# Changing a nanobody against a cytosine/adenosine deaminase

The target is a cytosine/adenosine deaminase from Mycobacteriales.

Target sequence: MTISDRERELLRRAIELAGEAGERGNRPFGSVIVVDDVAVAEGRNEVSSSGDISAHAELVALRRAITDGHGERLAGATVYASGEPCPMCAAACVWAGVGRIVFAASTAAFTSVIPDGPHFRLSCAEMIASSDAAIVVDGPRLEEEALPVMSRYAG

Starting nanobody, numbered sequentially along the chain: DVQLVESGGGLVQPGGSLRLSCAASGFTSRLLMMGWFRQAPGKEREFIGAIVVKSGTTYYAVSEKGRFTISRDNSKNTLYLQMNSLRPEDTAVYYCAASKVARISDDMEADMDYWGQGTLVTVSS

Every structure here, and every verdict on how a change affects binding, is computed rather than measured.

## Asp106 to Ile

The first variant changes Asp106 to Ile in the binder's CDR3 loop, and is predicted to be deleterious. A negative charge gives way to a branched hydrocarbon. Neither the starting design nor the variant can be placed reliably on the target, so contacts cannot explain the result. The starting design remains the current lead.

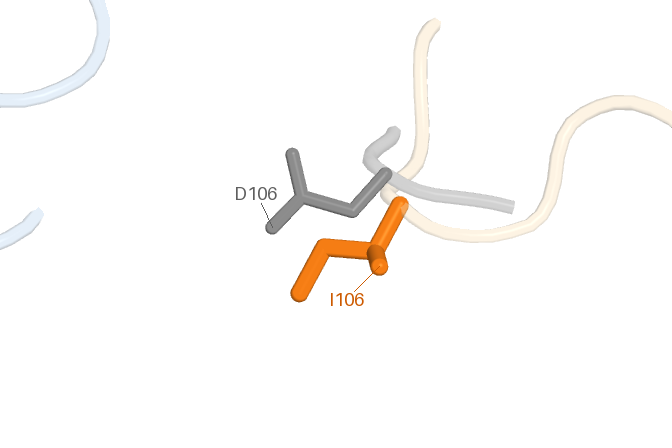
Asp106 to Ile, with the old binder laid onto the new pose, the old side chain gray and the new one orange; target residues, otherwise blue, are too distant to be drawn. These views use one predicted model apiece and draw its polar contacts as dashes; the discussion ignores those that don't recur across predictions.

## Arg103 to Gly

With Arg103 to Gly, also in CDR3, computed binding goes down. The change removes a long, positively charged side chain and frees the backbone. A looser loop may be the cost, but the binding geometry is uncertain both before and after. Arg103 stays.

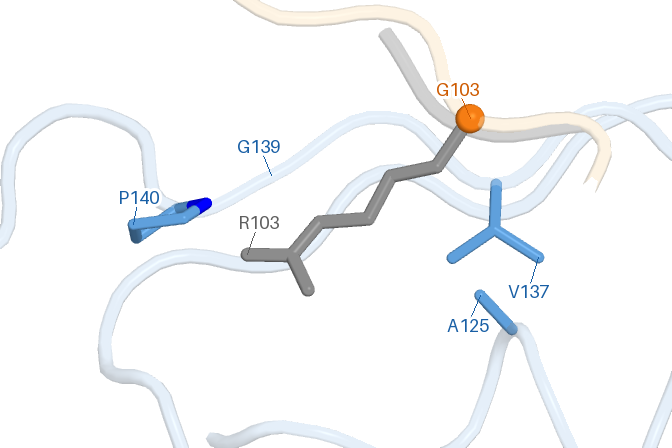
Arg103 to Gly, with target residues Ala125, Val137, Gly139 and Pro140.

## Ser105 to Thr

Changing Ser105 to Thr in CDR3 gives a variant that is inferior by the score. Threonine keeps the hydroxyl and adds a methyl group close to the backbone. With no dependable model of either complex, the loss cannot be traced to a contact. Serine is retained.

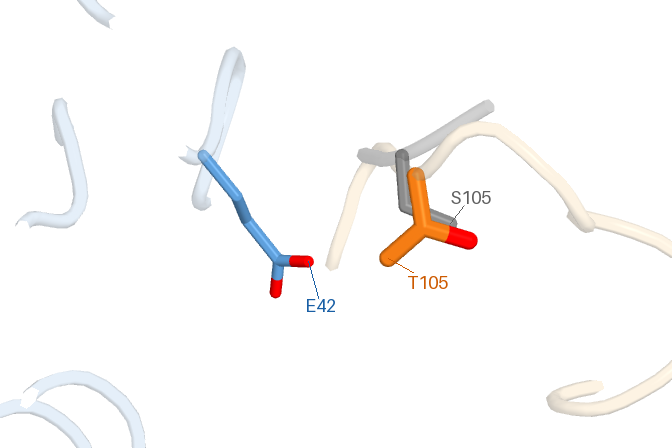
Ser105 to Thr, with the old binder laid onto the new pose and target residue Glu42 drawn.

## Val52 to Lys

In CDR2, Val52 to Lys decreases predicted affinity. A compact hydrophobic side chain becomes long, flexible and charged. The nanobody still has no well-defined position on the target, so what the lysine would meet is unknown. The change is dropped.

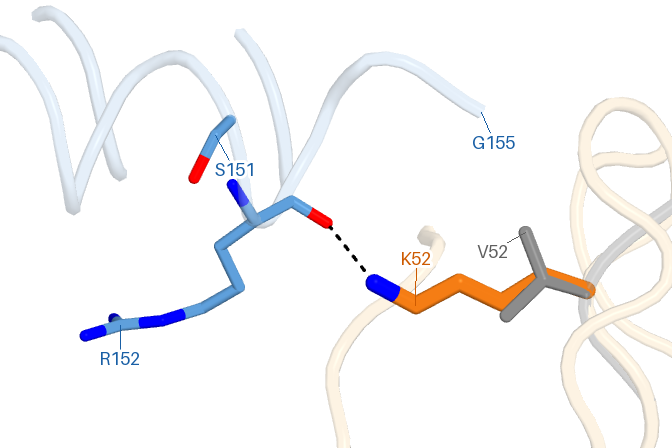
Val52 to Lys, with the old binder laid onto the new pose and target residues Ser151, Arg152 and Gly155 drawn.

## Ile104 to Lys

Back in CDR3, Ile104 to Lys is predicted to be deleterious. Burying a charge without a partner is expensive, which could matter if this side chain normally lies against another surface. That is only an inference, since neither design docks convincingly.

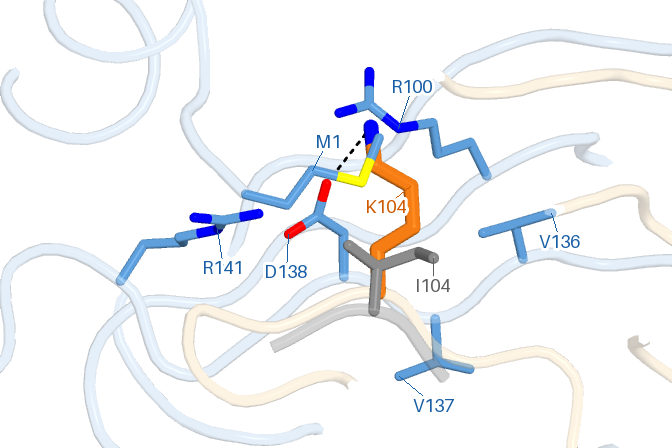
Ile104 to Lys, with target residues Met1, Arg100, Val136, Val137, Asp138 and Arg141.

## Val52 to Trp

For Val52 to Trp, predicted affinity is lower than that of the current lead. Again there are no trustworthy contacts to compare. Lysine and tryptophan differ greatly in chemistry, but both are larger than valine, which suggests that this CDR2 position has limited room.

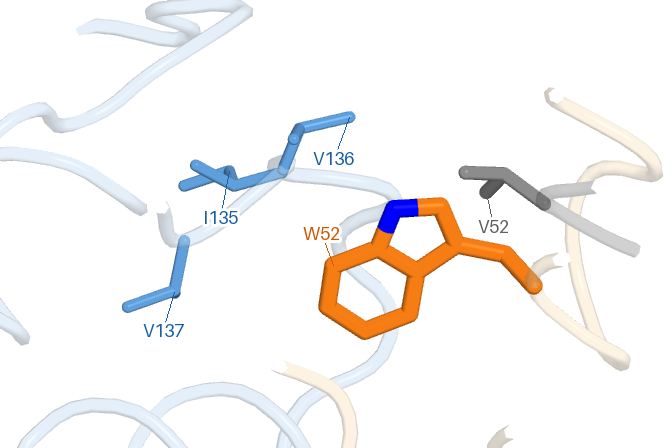
Val52 to Trp, with target residues Ile135, Val136 and Val137.

## Ile104 to Tyr

The variant carrying Ile104 to Tyr is inferior by the score. Tyrosine offers plenty of nonpolar surface, but as a flat ring tipped with a hydroxyl. Its size or shape may suit this CDR3 position poorly, although the placement of both designs is too uncertain to tell.

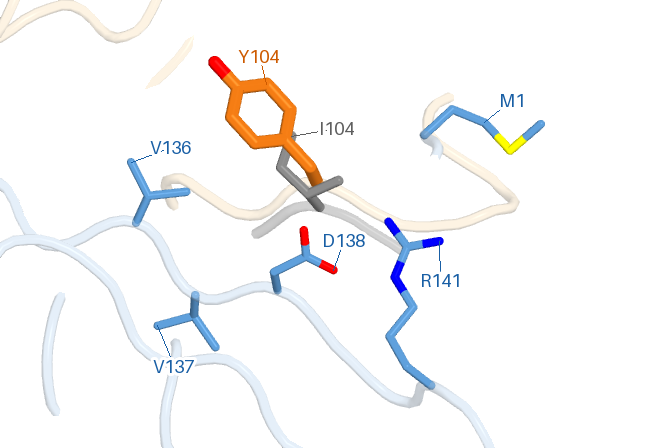
Ile104 to Tyr, with target residues Met1, Val136, Val137, Asp138 and Arg141.

## Ile104 to Gly

When the change is Ile104 to Gly, computed binding goes down. The complex remains unresolved, but the substitutions at this position form a pattern. A charged side chain, an aromatic one and none at all each fare worse than isoleucine, suggesting a preference for a medium-sized aliphatic group. The starting design is still the current lead.

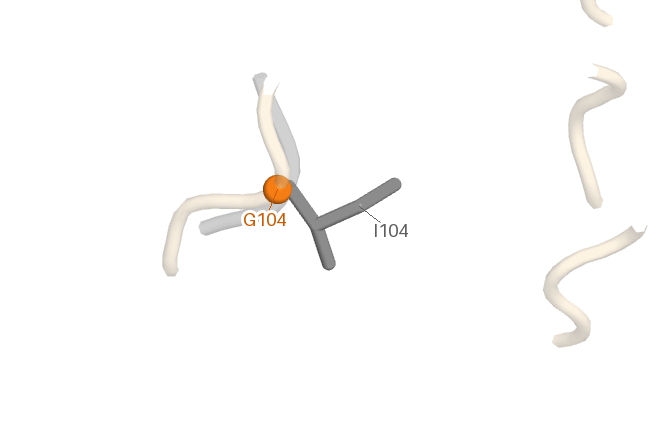
Ile104 to Gly, with the old binder laid onto the new pose and no target residue near enough to be drawn.

## Lys54 to Arg

Lys54 to Arg, in CDR2, is predicted to be beneficial, and this variant becomes the current lead. The nanobody now has a placement reliable enough to read. Its Arg54 hydrogen-bonds to the backbone of target Ser131 and Ala133, and rests against Asp132 and Ala134 in the same target loop.

Both side chains are positive, but arginine spreads its hydrogen-bond donors across a flat guanidinium group, which suits a loop with exposed backbone carbonyls. This may help settle the binder in this sequence background. Without reliable contacts for the original lysine, however, the explanation is tentative.

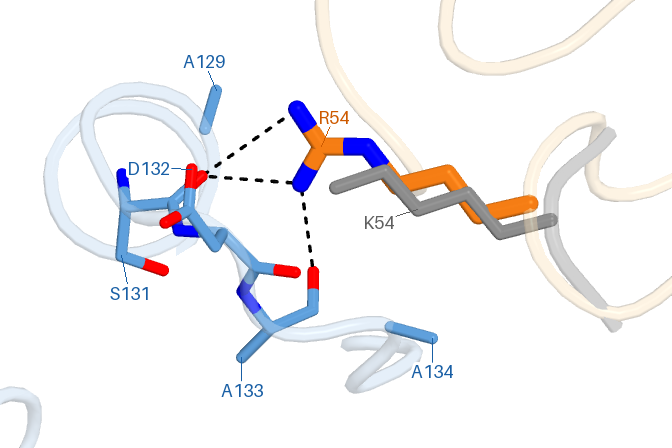
Lys54 to Arg, with target residues Ala129, Ser131, Asp132, Ala133 and Ala134.

## Leu32 to Ile

With Leu32 to Ile in CDR1, predicted affinity decreases sharply. In the current lead, Leu32 lies against Ala129 in a target helix, whereas the variant has no clear binding geometry.

The two residues are isomers, so size and hydrophobicity hardly differ. Isoleucine branches at the beta carbon, next to the backbone, and may crowd its neighbors or alter the shape of the loop. The change is not kept.

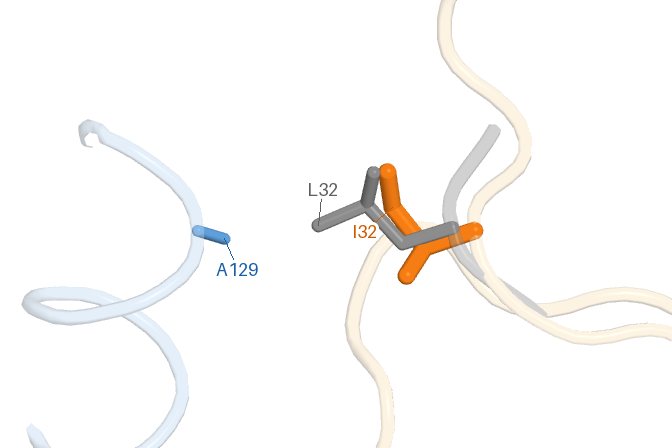
Leu32 to Ile, with target residue Ala129.

## Ala102 to Phe

Ala102 to Phe, in CDR3, is predicted to be strongly deleterious. The backbone of binder Ala102 hydrogen-bonds to the backbone of Val137 in a target strand. With phenylalanine, the complex can no longer be modelled with confidence.

Backbone pairing requires two chains to approach closely. A bulky ring plausibly obstructs that approach where a methyl group fits. Alanine stays.

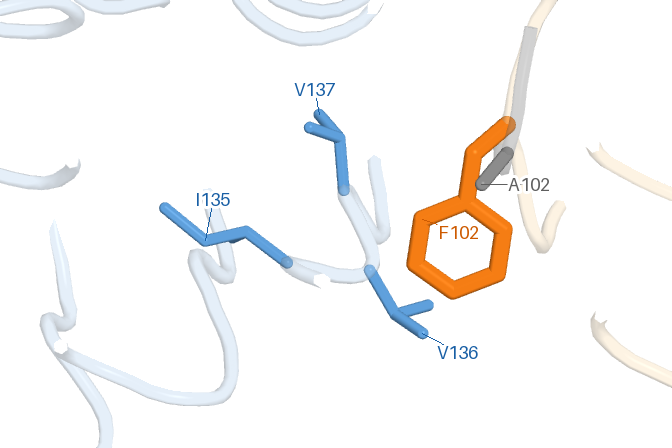
Ala102 to Phe, with the variant laid onto the earlier design's pose and target residues Ile135, Val136 and Val137 drawn.

## Met108 to Lys

Changing Met108 to Lys in CDR3 makes computed binding go down steeply. Binder Met108 sits against Met1, the first residue of the target chain, while the lysine variant has no dependable placement.

The side chains are similar in length, but lysine ends in a charge that prefers water. It probably disrupts a nonpolar contact, either with the target or within the binder. The current lead keeps methionine.

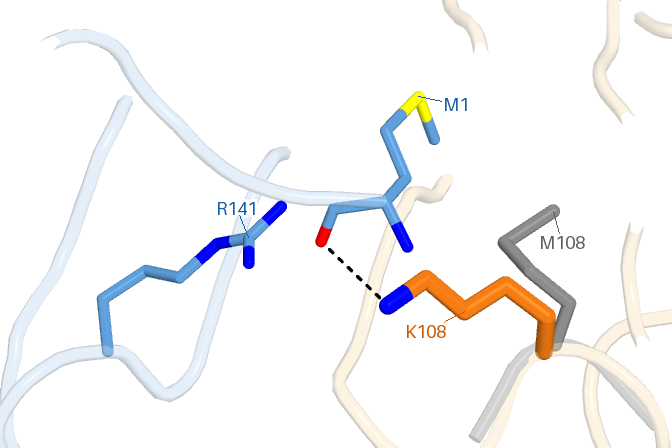
Met108 to Lys, with target residues Met1 and Arg141.

## Leu32 to Asn

With Leu32 to Asn in CDR1, predicted affinity increases, and the change joins Arg54 in the current lead. Where leucine lies against target Ala129, asparagine only grazes it. Elsewhere, binder Ser105 gains a hydrogen bond from its backbone to that of target Met1.

Close packing on Ala129 therefore appears dispensable. A smaller, polar residue may let the binder settle so that CDR3 engages better. Asparagine, like leucine, is unbranched at the beta carbon, which fits the idea that isoleucine's problem is its shape.

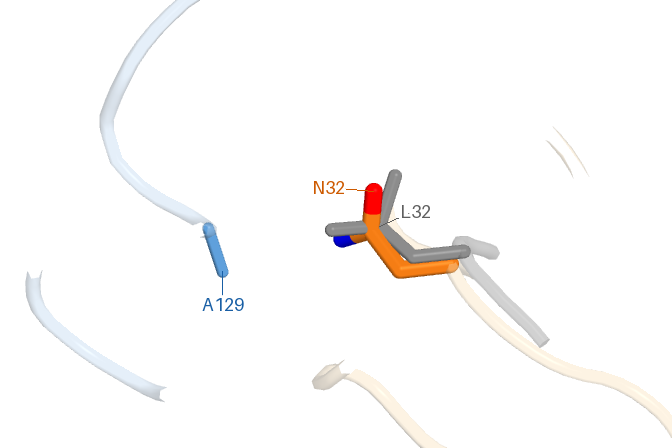
Leu32 to Asn, with target residue Ala129.

## Ile104 to Leu

The variant with Ile104 to Leu is superior by the score and becomes the current lead. Either residue at this CDR3 position touches target Met1 and Asp138 and makes main-chain hydrogen bonds with target Val137 and Gly139. Leucine also reaches target Val136.

Moving the branch one carbon outward seems to extend the hydrophobic packing while preserving the backbone pairing. This agrees with the aliphatic preference suggested by lysine, tyrosine and glycine, though those were tried in the starting design.

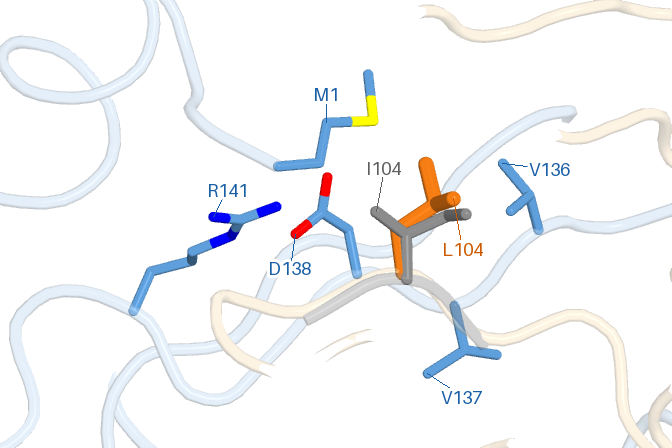
Ile104 to Leu, with target residues Met1, Val136, Val137, Asp138 and Arg141.

## Arg54 to Lys

Arg54 to Lys restores the original CDR2 residue and is predicted to be neutral. In the current lead, Arg54 hydrogen-bonds to the backbone of target Ala129, Ser131 and Ala133 and lies against Ala134. Lysine retains only the bond to Ser131 and the contact with Ala134.

The lost hydrogen bonds bring no clear penalty, so contacts alone do not explain the outcome. Perhaps Asn32 and Leu104 now support the interface well enough that arginine matters less than it did. The value of a residue can depend on the rest of the sequence. The current lead keeps Arg54.

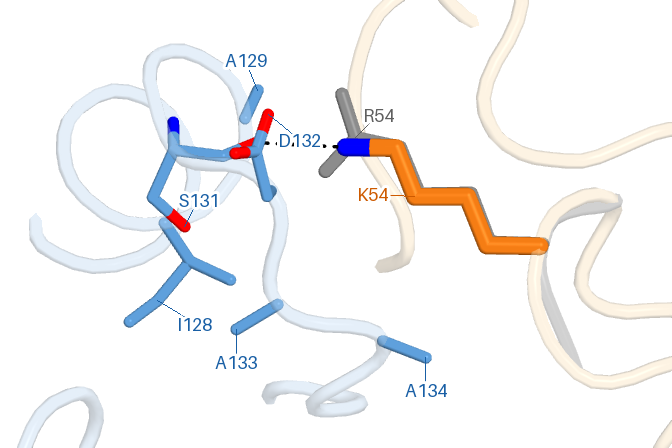
Arg54 to Lys, with target residues Ile128, Ala129, Ser131, Asp132, Ala133 and Ala134.

## Leu32 to Asn, Lys54 to Arg and Ile104 to Leu together

The best design overall carries these three changes. Its predicted affinity is far higher than that of the starting nanobody, and its interface is modelled with moderate confidence.

Final sequence: DVQLVESGGGLVQPGGSLRLSCAASGFTSRLNMMGWFRQAPGKEREFIGAIVVRSGTTYYAVSEKGRFTISRDNSKNTLYLQMNSLRPEDTAVYYCAASKVARLSDDMEADMDYWGQGTLVTVSS

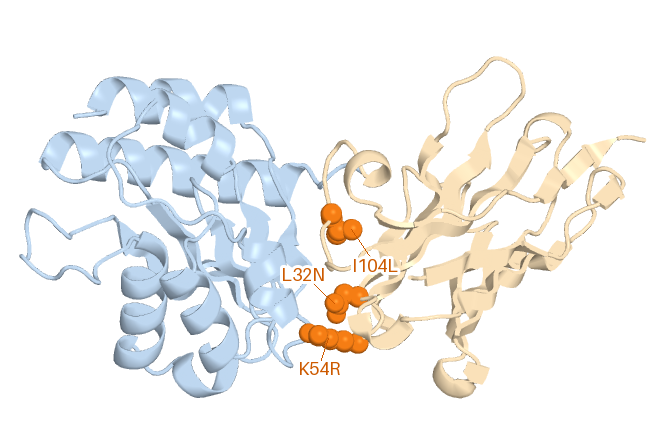
The whole final complex, with the target pale blue, the binder pale orange and the side chains that differ from the start as orange spheres.

## What this target wants from a binder

The predictions favor a CDR3 that pairs its backbone with the target's: binder Ala102 with Val137, Leu104 with Val137 and Gly139, and Ser105 with Met1. Among the residues tried, position 102 does best with a small side chain, position 104 with leucine and position 105 with serine.

Nonpolar packing surrounds this pairing. Binder Phe47, Tyr59, Leu104 and Met108 gather around target Met1, while binder Val52, Tyr59 and Leu104 cover target Val136. Binder Val101 meets the target helix at Ala125 and Glu126. Positions 47, 59 and 101 are never varied, so their roles rest on the modelled structure alone.

Charged residues complete the predicted interface. Binder Asp106 forms a salt bridge with target Arg141, and binder Arg103 touches target Ala125 and hydrogen-bonds to the backbone of target Gly139. Position 54 donates hydrogen bonds to the target backbone around Ser131, with arginine and lysine about equivalent in the final background. At position 32, asparagine is favored over leucine despite making less contact.

The predictions most strongly disfavor isoleucine at 32, a bulky ring at 102 and lysine at 108. In the starting background, they also argue against enlarging Val52, removing the charged side chains at 103 and 106, and giving up the aliphatic side chain at 104.